# Designing a Minibinder for a MIP18 Family-Like Protein

The target was a MIP18 family-like domain-containing protein from Actinomycetes.

Target sequence: MSEYEEDRQDQVEAEEQNSATFEAPGAERPEQSEEDLAKASDVEEYMRDVIDPELGINVVDLGLVYDIYIINGNEAHIDMTLTSPACPLTDVIEDQARTAVVGNGITEKLSINWVWMPPWGPHMITEEGRAQLQALGFAV

Starting binder sequence: SDDEIEALMEEILEIMEEIYDYFDERKANGEGDDEELDEILYMLQMAYSSFFQAYIHFKARRLRQ

All structures were computed rather than measured, as was every judgement of whether a swap strengthened, weakened or preserved binding.

## The centre and C-terminal end of the second helix

The first design changed F to W at position 52, in the binder's second helix. What followed was a large impairment of predicted binding. F52 had nestled among target residues W120, G121, P122, I125 and V140, whereas the tryptophan variant could not be placed reliably on the target. This largely nonpolar site probably accommodated a phenyl ring but not the bulkier indole. The starting binder remained the parent sequence, the one on which further swaps were made.

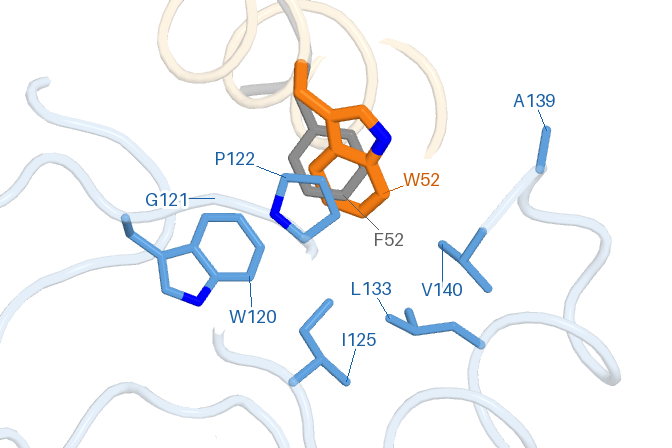
F to W at position 52, with the old side chain in gray, the new one in orange and target residues, including W120, P122, I125 and V140, in blue. Dashes in these pictures mark polar contacts in a single prediction; the text counts only contacts that most of the models share.

Computationally, the design carrying R to K at position 64 bound comparably to the parent sequence. Near the binder's C terminus, R64 had rested against target E54 and hydrogen-bonded to the backbone of P53 and E54. Lysine kept only the side-by-side contact with E54, suggesting that those hydrogen bonds were dispensable while a long, positive side chain remained. The swap was not adopted.

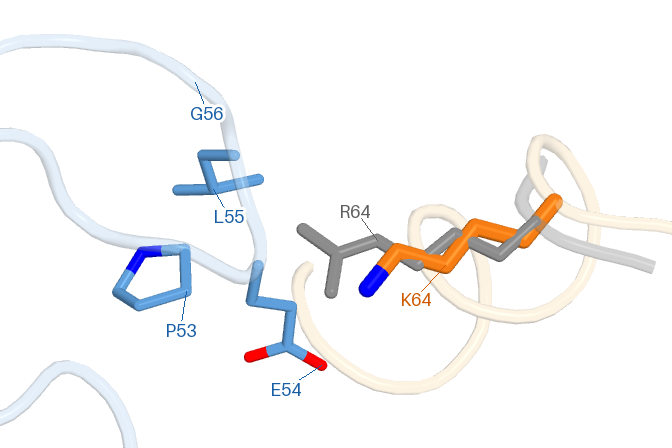
R to K at position 64, beside target P53 and E54.

When Q to Y at position 53 was introduced, the prediction was much looser binding. Q53 had lain against target W120 and hydrogen-bonded to its backbone, but with tyrosine no dependable binding arrangement emerged. A large, rigid ring presumably could not fit where the flexible amide had reached the backbone. Q53 was retained.

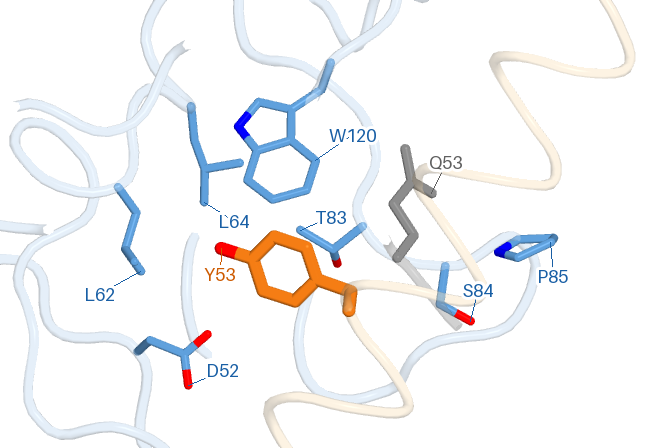
Q to Y at position 53, near target T83, S84, P85 and W120.

## The first helix and the residues facing target P119 to H123

The next design combined Y to F at position 20, K to Y at position 27 and S to L at position 50. Predicted binding was enhanced. Positions 20 and 27, in the first helix, made no persistent target contact before or after. In the second helix, S50 had also made none, while L50 grazed target P119. Leucine may have extended the nonpolar surface against that proline, but no swap was tested alone, and the contacts explained little. All three entered the parent sequence.

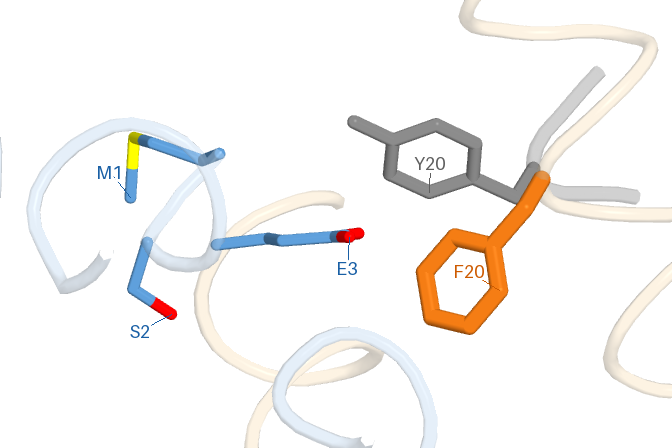
Y to F at position 20, with target M1, S2 and E3.

In the calculations, the binder carrying Y to I at position 48 compared favorably with the new parent sequence. Both side chains leaned on target P122, so the contacts alone did not account for the gain. A compact aliphatic group may have fitted the proline ring better than the larger, partly polar tyrosine. I48 was carried forward.

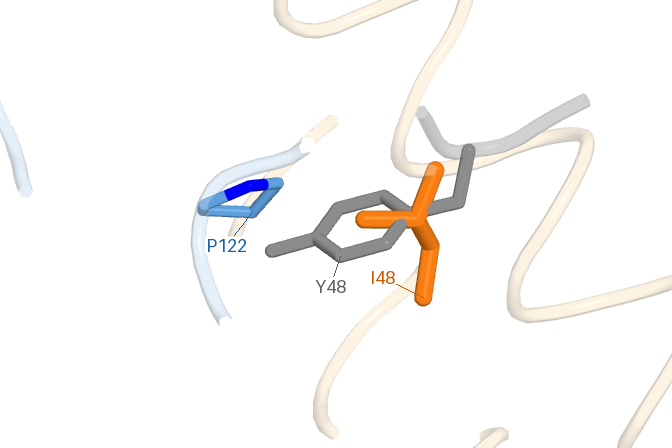
Y to I at position 48, against target P122.

Introducing A to E at position 28, D to E at position 38 and Q to E at position 45 left modelled binding steady. Positions 28 and 38 had no lasting contact with the target in either form. Q45 touched target H123 in the parent sequence, and E45 kept that contact while adding a hydrogen bond. The bond brought no evident benefit, perhaps because water competes for such polar groups. None of the swaps was kept.

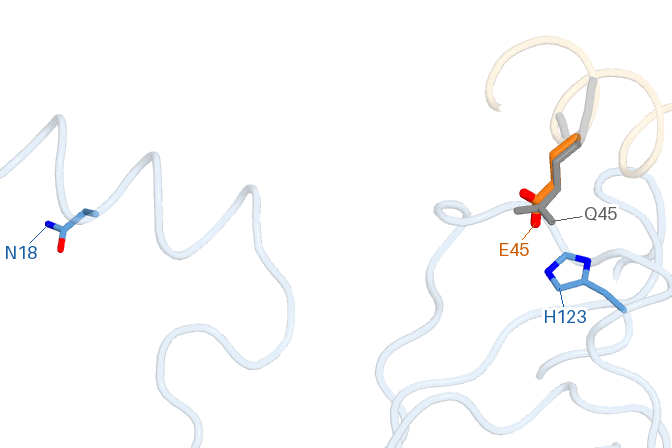
Q to E at position 45, near target N18 and H123.

## The contacts around target F138 and W120

The binder was then altered by Y to M at position 55, K to R at position 59 and L to K at position 63. The computed result was severe impairment. All three original side chains had lain against target F138, with Y55 also hydrogen-bonding to the backbone of target A139 and K59 to that of G137. The variant had no credible placement on the target. Removing an aromatic ring and replacing leucine with a charged residue plausibly disrupted the nonpolar cover over F138, although the individual effects could not be separated. The parent sequence stood.

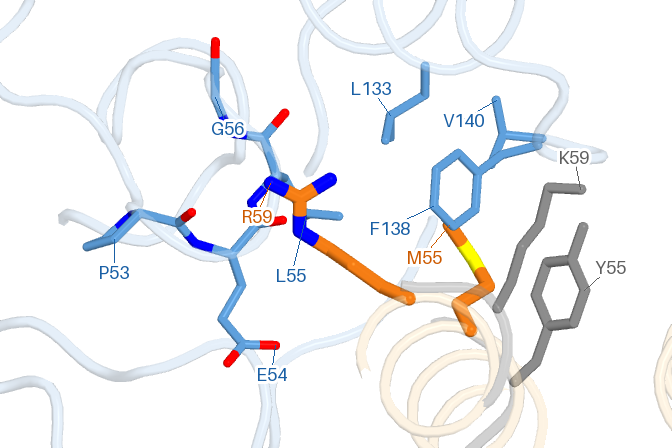
K to R at position 59 and Y to M at position 55, laid onto the earlier design's pose near target E54, L55, F138 and V140.

Computationally, the design with Q to N at position 53 bound far less favorably than the parent sequence. Asparagine preserved the hydrogen bond to the backbone of target W120 but no longer nestled against that residue, and binder H57 gained a contact with target S84. Since both a shorter amide and the larger tyrosine fared poorly, the site appeared to depend on glutamine's length and shape as well as its hydrogen bond. The swap was discarded.

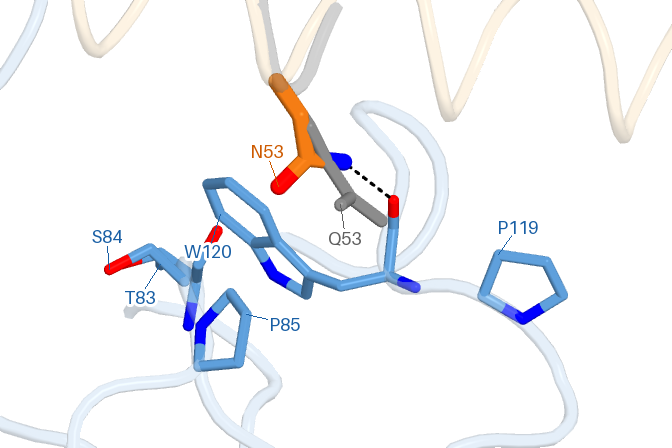
Q to N at position 53, near target S84, P119 and W120.

## Position 49 and the periphery of the interface

With I to Y at position 48, S to N at position 49 and R to Q at position 64, looser binding was predicted. Y48 still met target P122. Where S49 had touched only target P119, N49 hydrogen-bonded to its backbone and also reached W120 and G121. However, the salt bridge that R64 formed with target E54 in this parent sequence gave way to a backbone hydrogen bond, and binder Q45 and L50 lost their respective contacts with target H123 and P119. Undoing the favorable isoleucine swap and removing the charge were both plausible causes. The design was set aside.

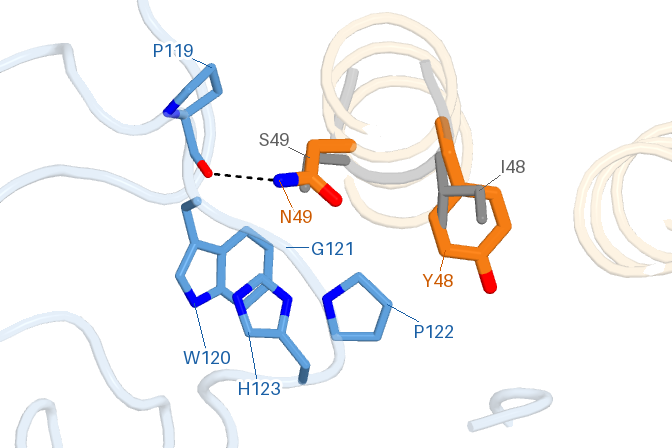
S to N at position 49 and I to Y at position 48, along target P119 to H123.

Another design brought together A to E at position 28, Q to E at position 45 and S to N at position 49. There was no net effect on predicted binding. N49 again bonded to the backbone of target P119 and spread across P119 to G121, while E45 only brushed target H123 and E28 found no stable partner. A broader set of contacts at position 49 thus brought no overall gain, and the parent sequence was unchanged.

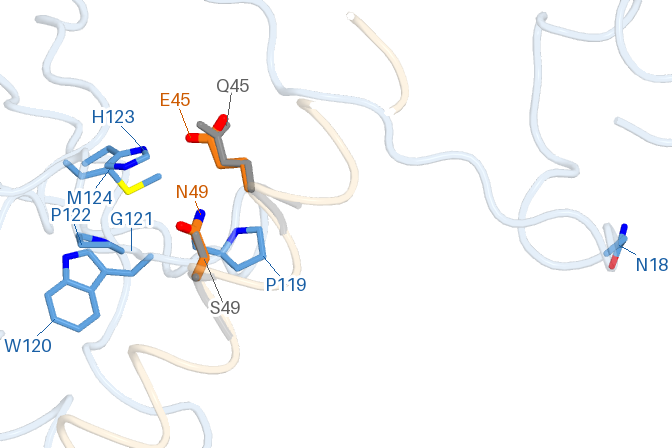
S to N at position 49 and Q to E at position 45, with target N18 and P119 to M124.

As modelled, the binder carrying E to K at position 17, I to Y at position 48 and R to Q at position 64 compared unfavorably with the parent sequence. The faint contact between first-helix E17 and target P122 disappeared, although Y48 still rested on that proline. Q64 again exchanged the salt bridge with target E54 for a backbone hydrogen bond, and binder L50 lost touch with target P119. Two weaker designs now shared Y48 and Q64, which cast suspicion on that pair without apportioning the loss. These swaps were dropped.

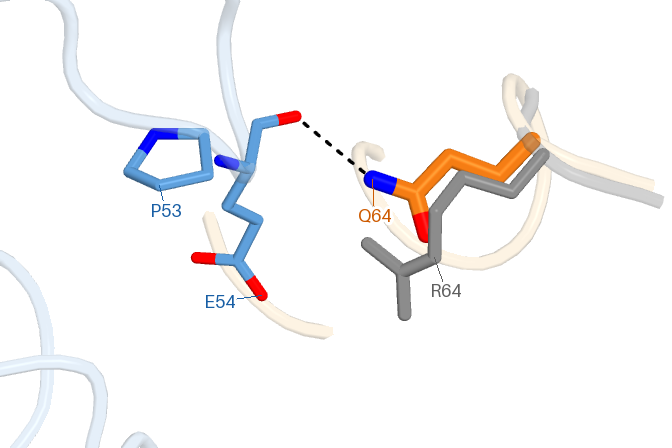
R to Q at position 64, beside target P53 and E54.

When A to E at position 28 was introduced alone, computed binding held steady. Neither residue at this first-helix position engaged the target consistently, which probably explained why the added charge was tolerated. A28 stayed in place.

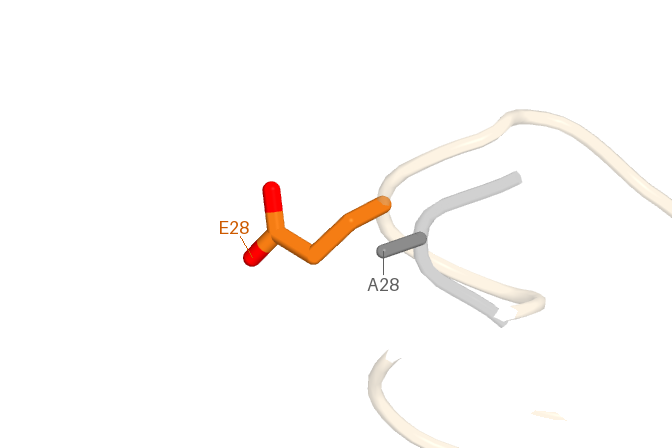
A to E at position 28, with no target residue close enough to be drawn.

## The binding face of the second helix

The binder was next changed by S to D at position 49, Q to T at position 53 and L to R at position 63. A large impairment of predicted binding followed. D49 left target P119 for W120 and G121 and hydrogen-bonded to H123. T53 kept both kinds of contact with target W120, and R63 still met F138, but binder Y55 shifted its packing from target F138 to A139. New charges beside nonpolar surfaces, or a short, branched threonine in the helix, may have been costly, but the contacts singled out no cause. Nothing was carried forward.

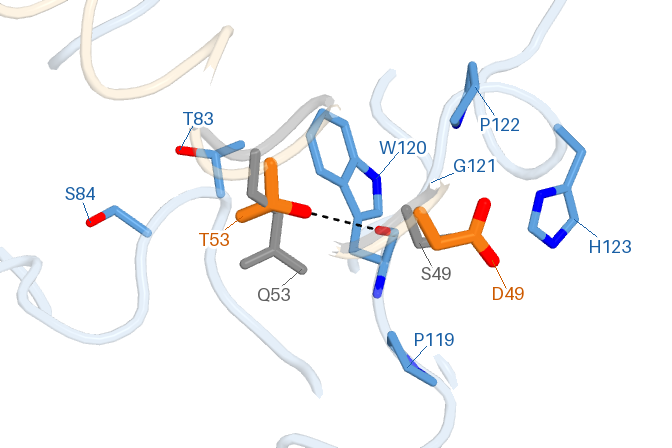
S to D at position 49 and Q to T at position 53, near target T83, S84 and P119 to H123.

Computationally, the design carrying only S to N at position 49 bound about as well as the parent sequence. Asparagine once more added a hydrogen bond to the backbone of target P119 and contacts with W120 and G121. The cost of stripping water from the amide may have offset those additions. S49 was retained.

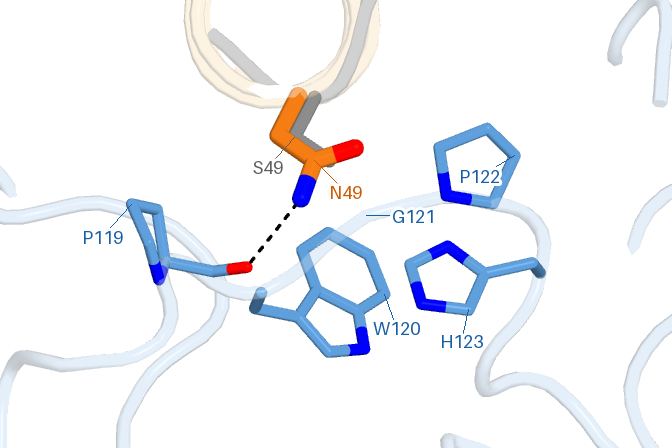
S to N at position 49, beside target P119, W120 and G121.

Introducing Q to E at position 45, S to N at position 49 and R to K at position 61 left expected binding essentially unchanged. E45 traded simple contact with target H123 for a hydrogen bond, N49 repeated its interactions with target P119 to G121, and position 61 had no sustained contact as either residue. These polar swaps appeared to be tolerated, but none was adopted.

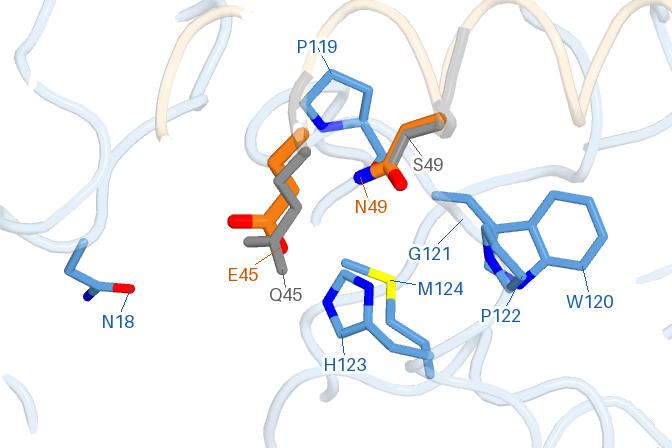
S to N at position 49 and Q to E at position 45, near target P119, G121 and H123.

A further design made the swaps Q to A at position 45, F to V at position 52 and Y to L at position 55. Predicted binding was greatly impaired. In the parent sequence, Q45 met target H123, F52 occupied the site lined by W120, P122, I125 and V140, and Y55 engaged F138 and the backbone of A139. No trustworthy complex was obtained with the smaller side chains. Losing both aromatic rings probably removed much of the central packing, although no swap was isolated. The parent sequence was kept.

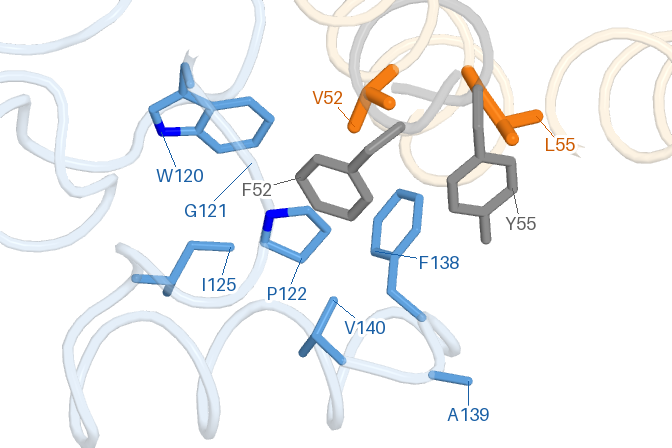
F to V at position 52 and Y to L at position 55, among target W120, P122, I125, F138 and V140.

## What the target asked of a binder

The best design overall carried Y to F at position 20, K to Y at position 27, Y to I at position 48 and S to L at position 50. It was predicted to bind far better than the starting binder, and its interface was modelled with confidence.

Final binder sequence: SDDEIEALMEEILEIMEEIFDYFDERYANGEGDDEELDEILYMLQMAISLFFQAYIHFKARRLRQ

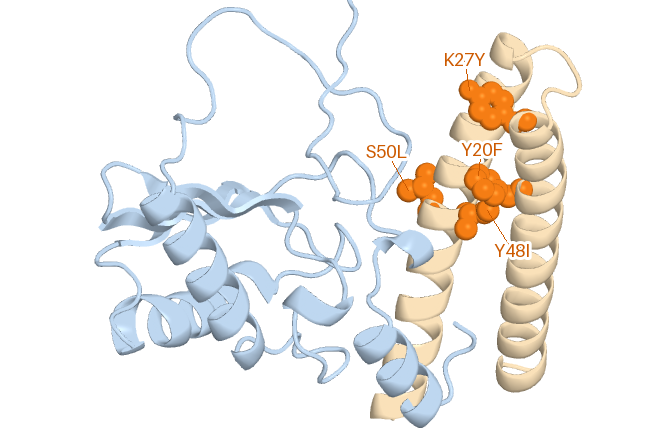
The whole final complex, with the target in pale blue, the binder in pale orange and the side chains that differ from the start as orange spheres.

The predictions favored a helix that laid closely fitting nonpolar groups against the target's loops and hydrogen-bonded to their backbone. At its centre, they favored phenylalanine at binder position 52 and glutamine at position 53, both against target W120. Around target F138, they supported keeping the binder's aromatic Y55, aliphatic L63 and long, basic K59, though these were changed only in combinations. The binder's nonpolar M46 and I56, along with E10, also met the target but were never varied.

Toward the edges, the predictions preferred isoleucine to tyrosine at position 48, against target P122, and favored L50, beside target P119, as part of a set with F20 and Y27. They were also consistent with keeping a positive residue at position 64 near target E54. Extra hydrogen bonds from positions 45 and 49 offered no computed advantage. The changes they argued against were enlarging F52, giving position 53 a bulkier or shorter side chain, and combinations that removed the central aromatic rings or put a charge in place of L63.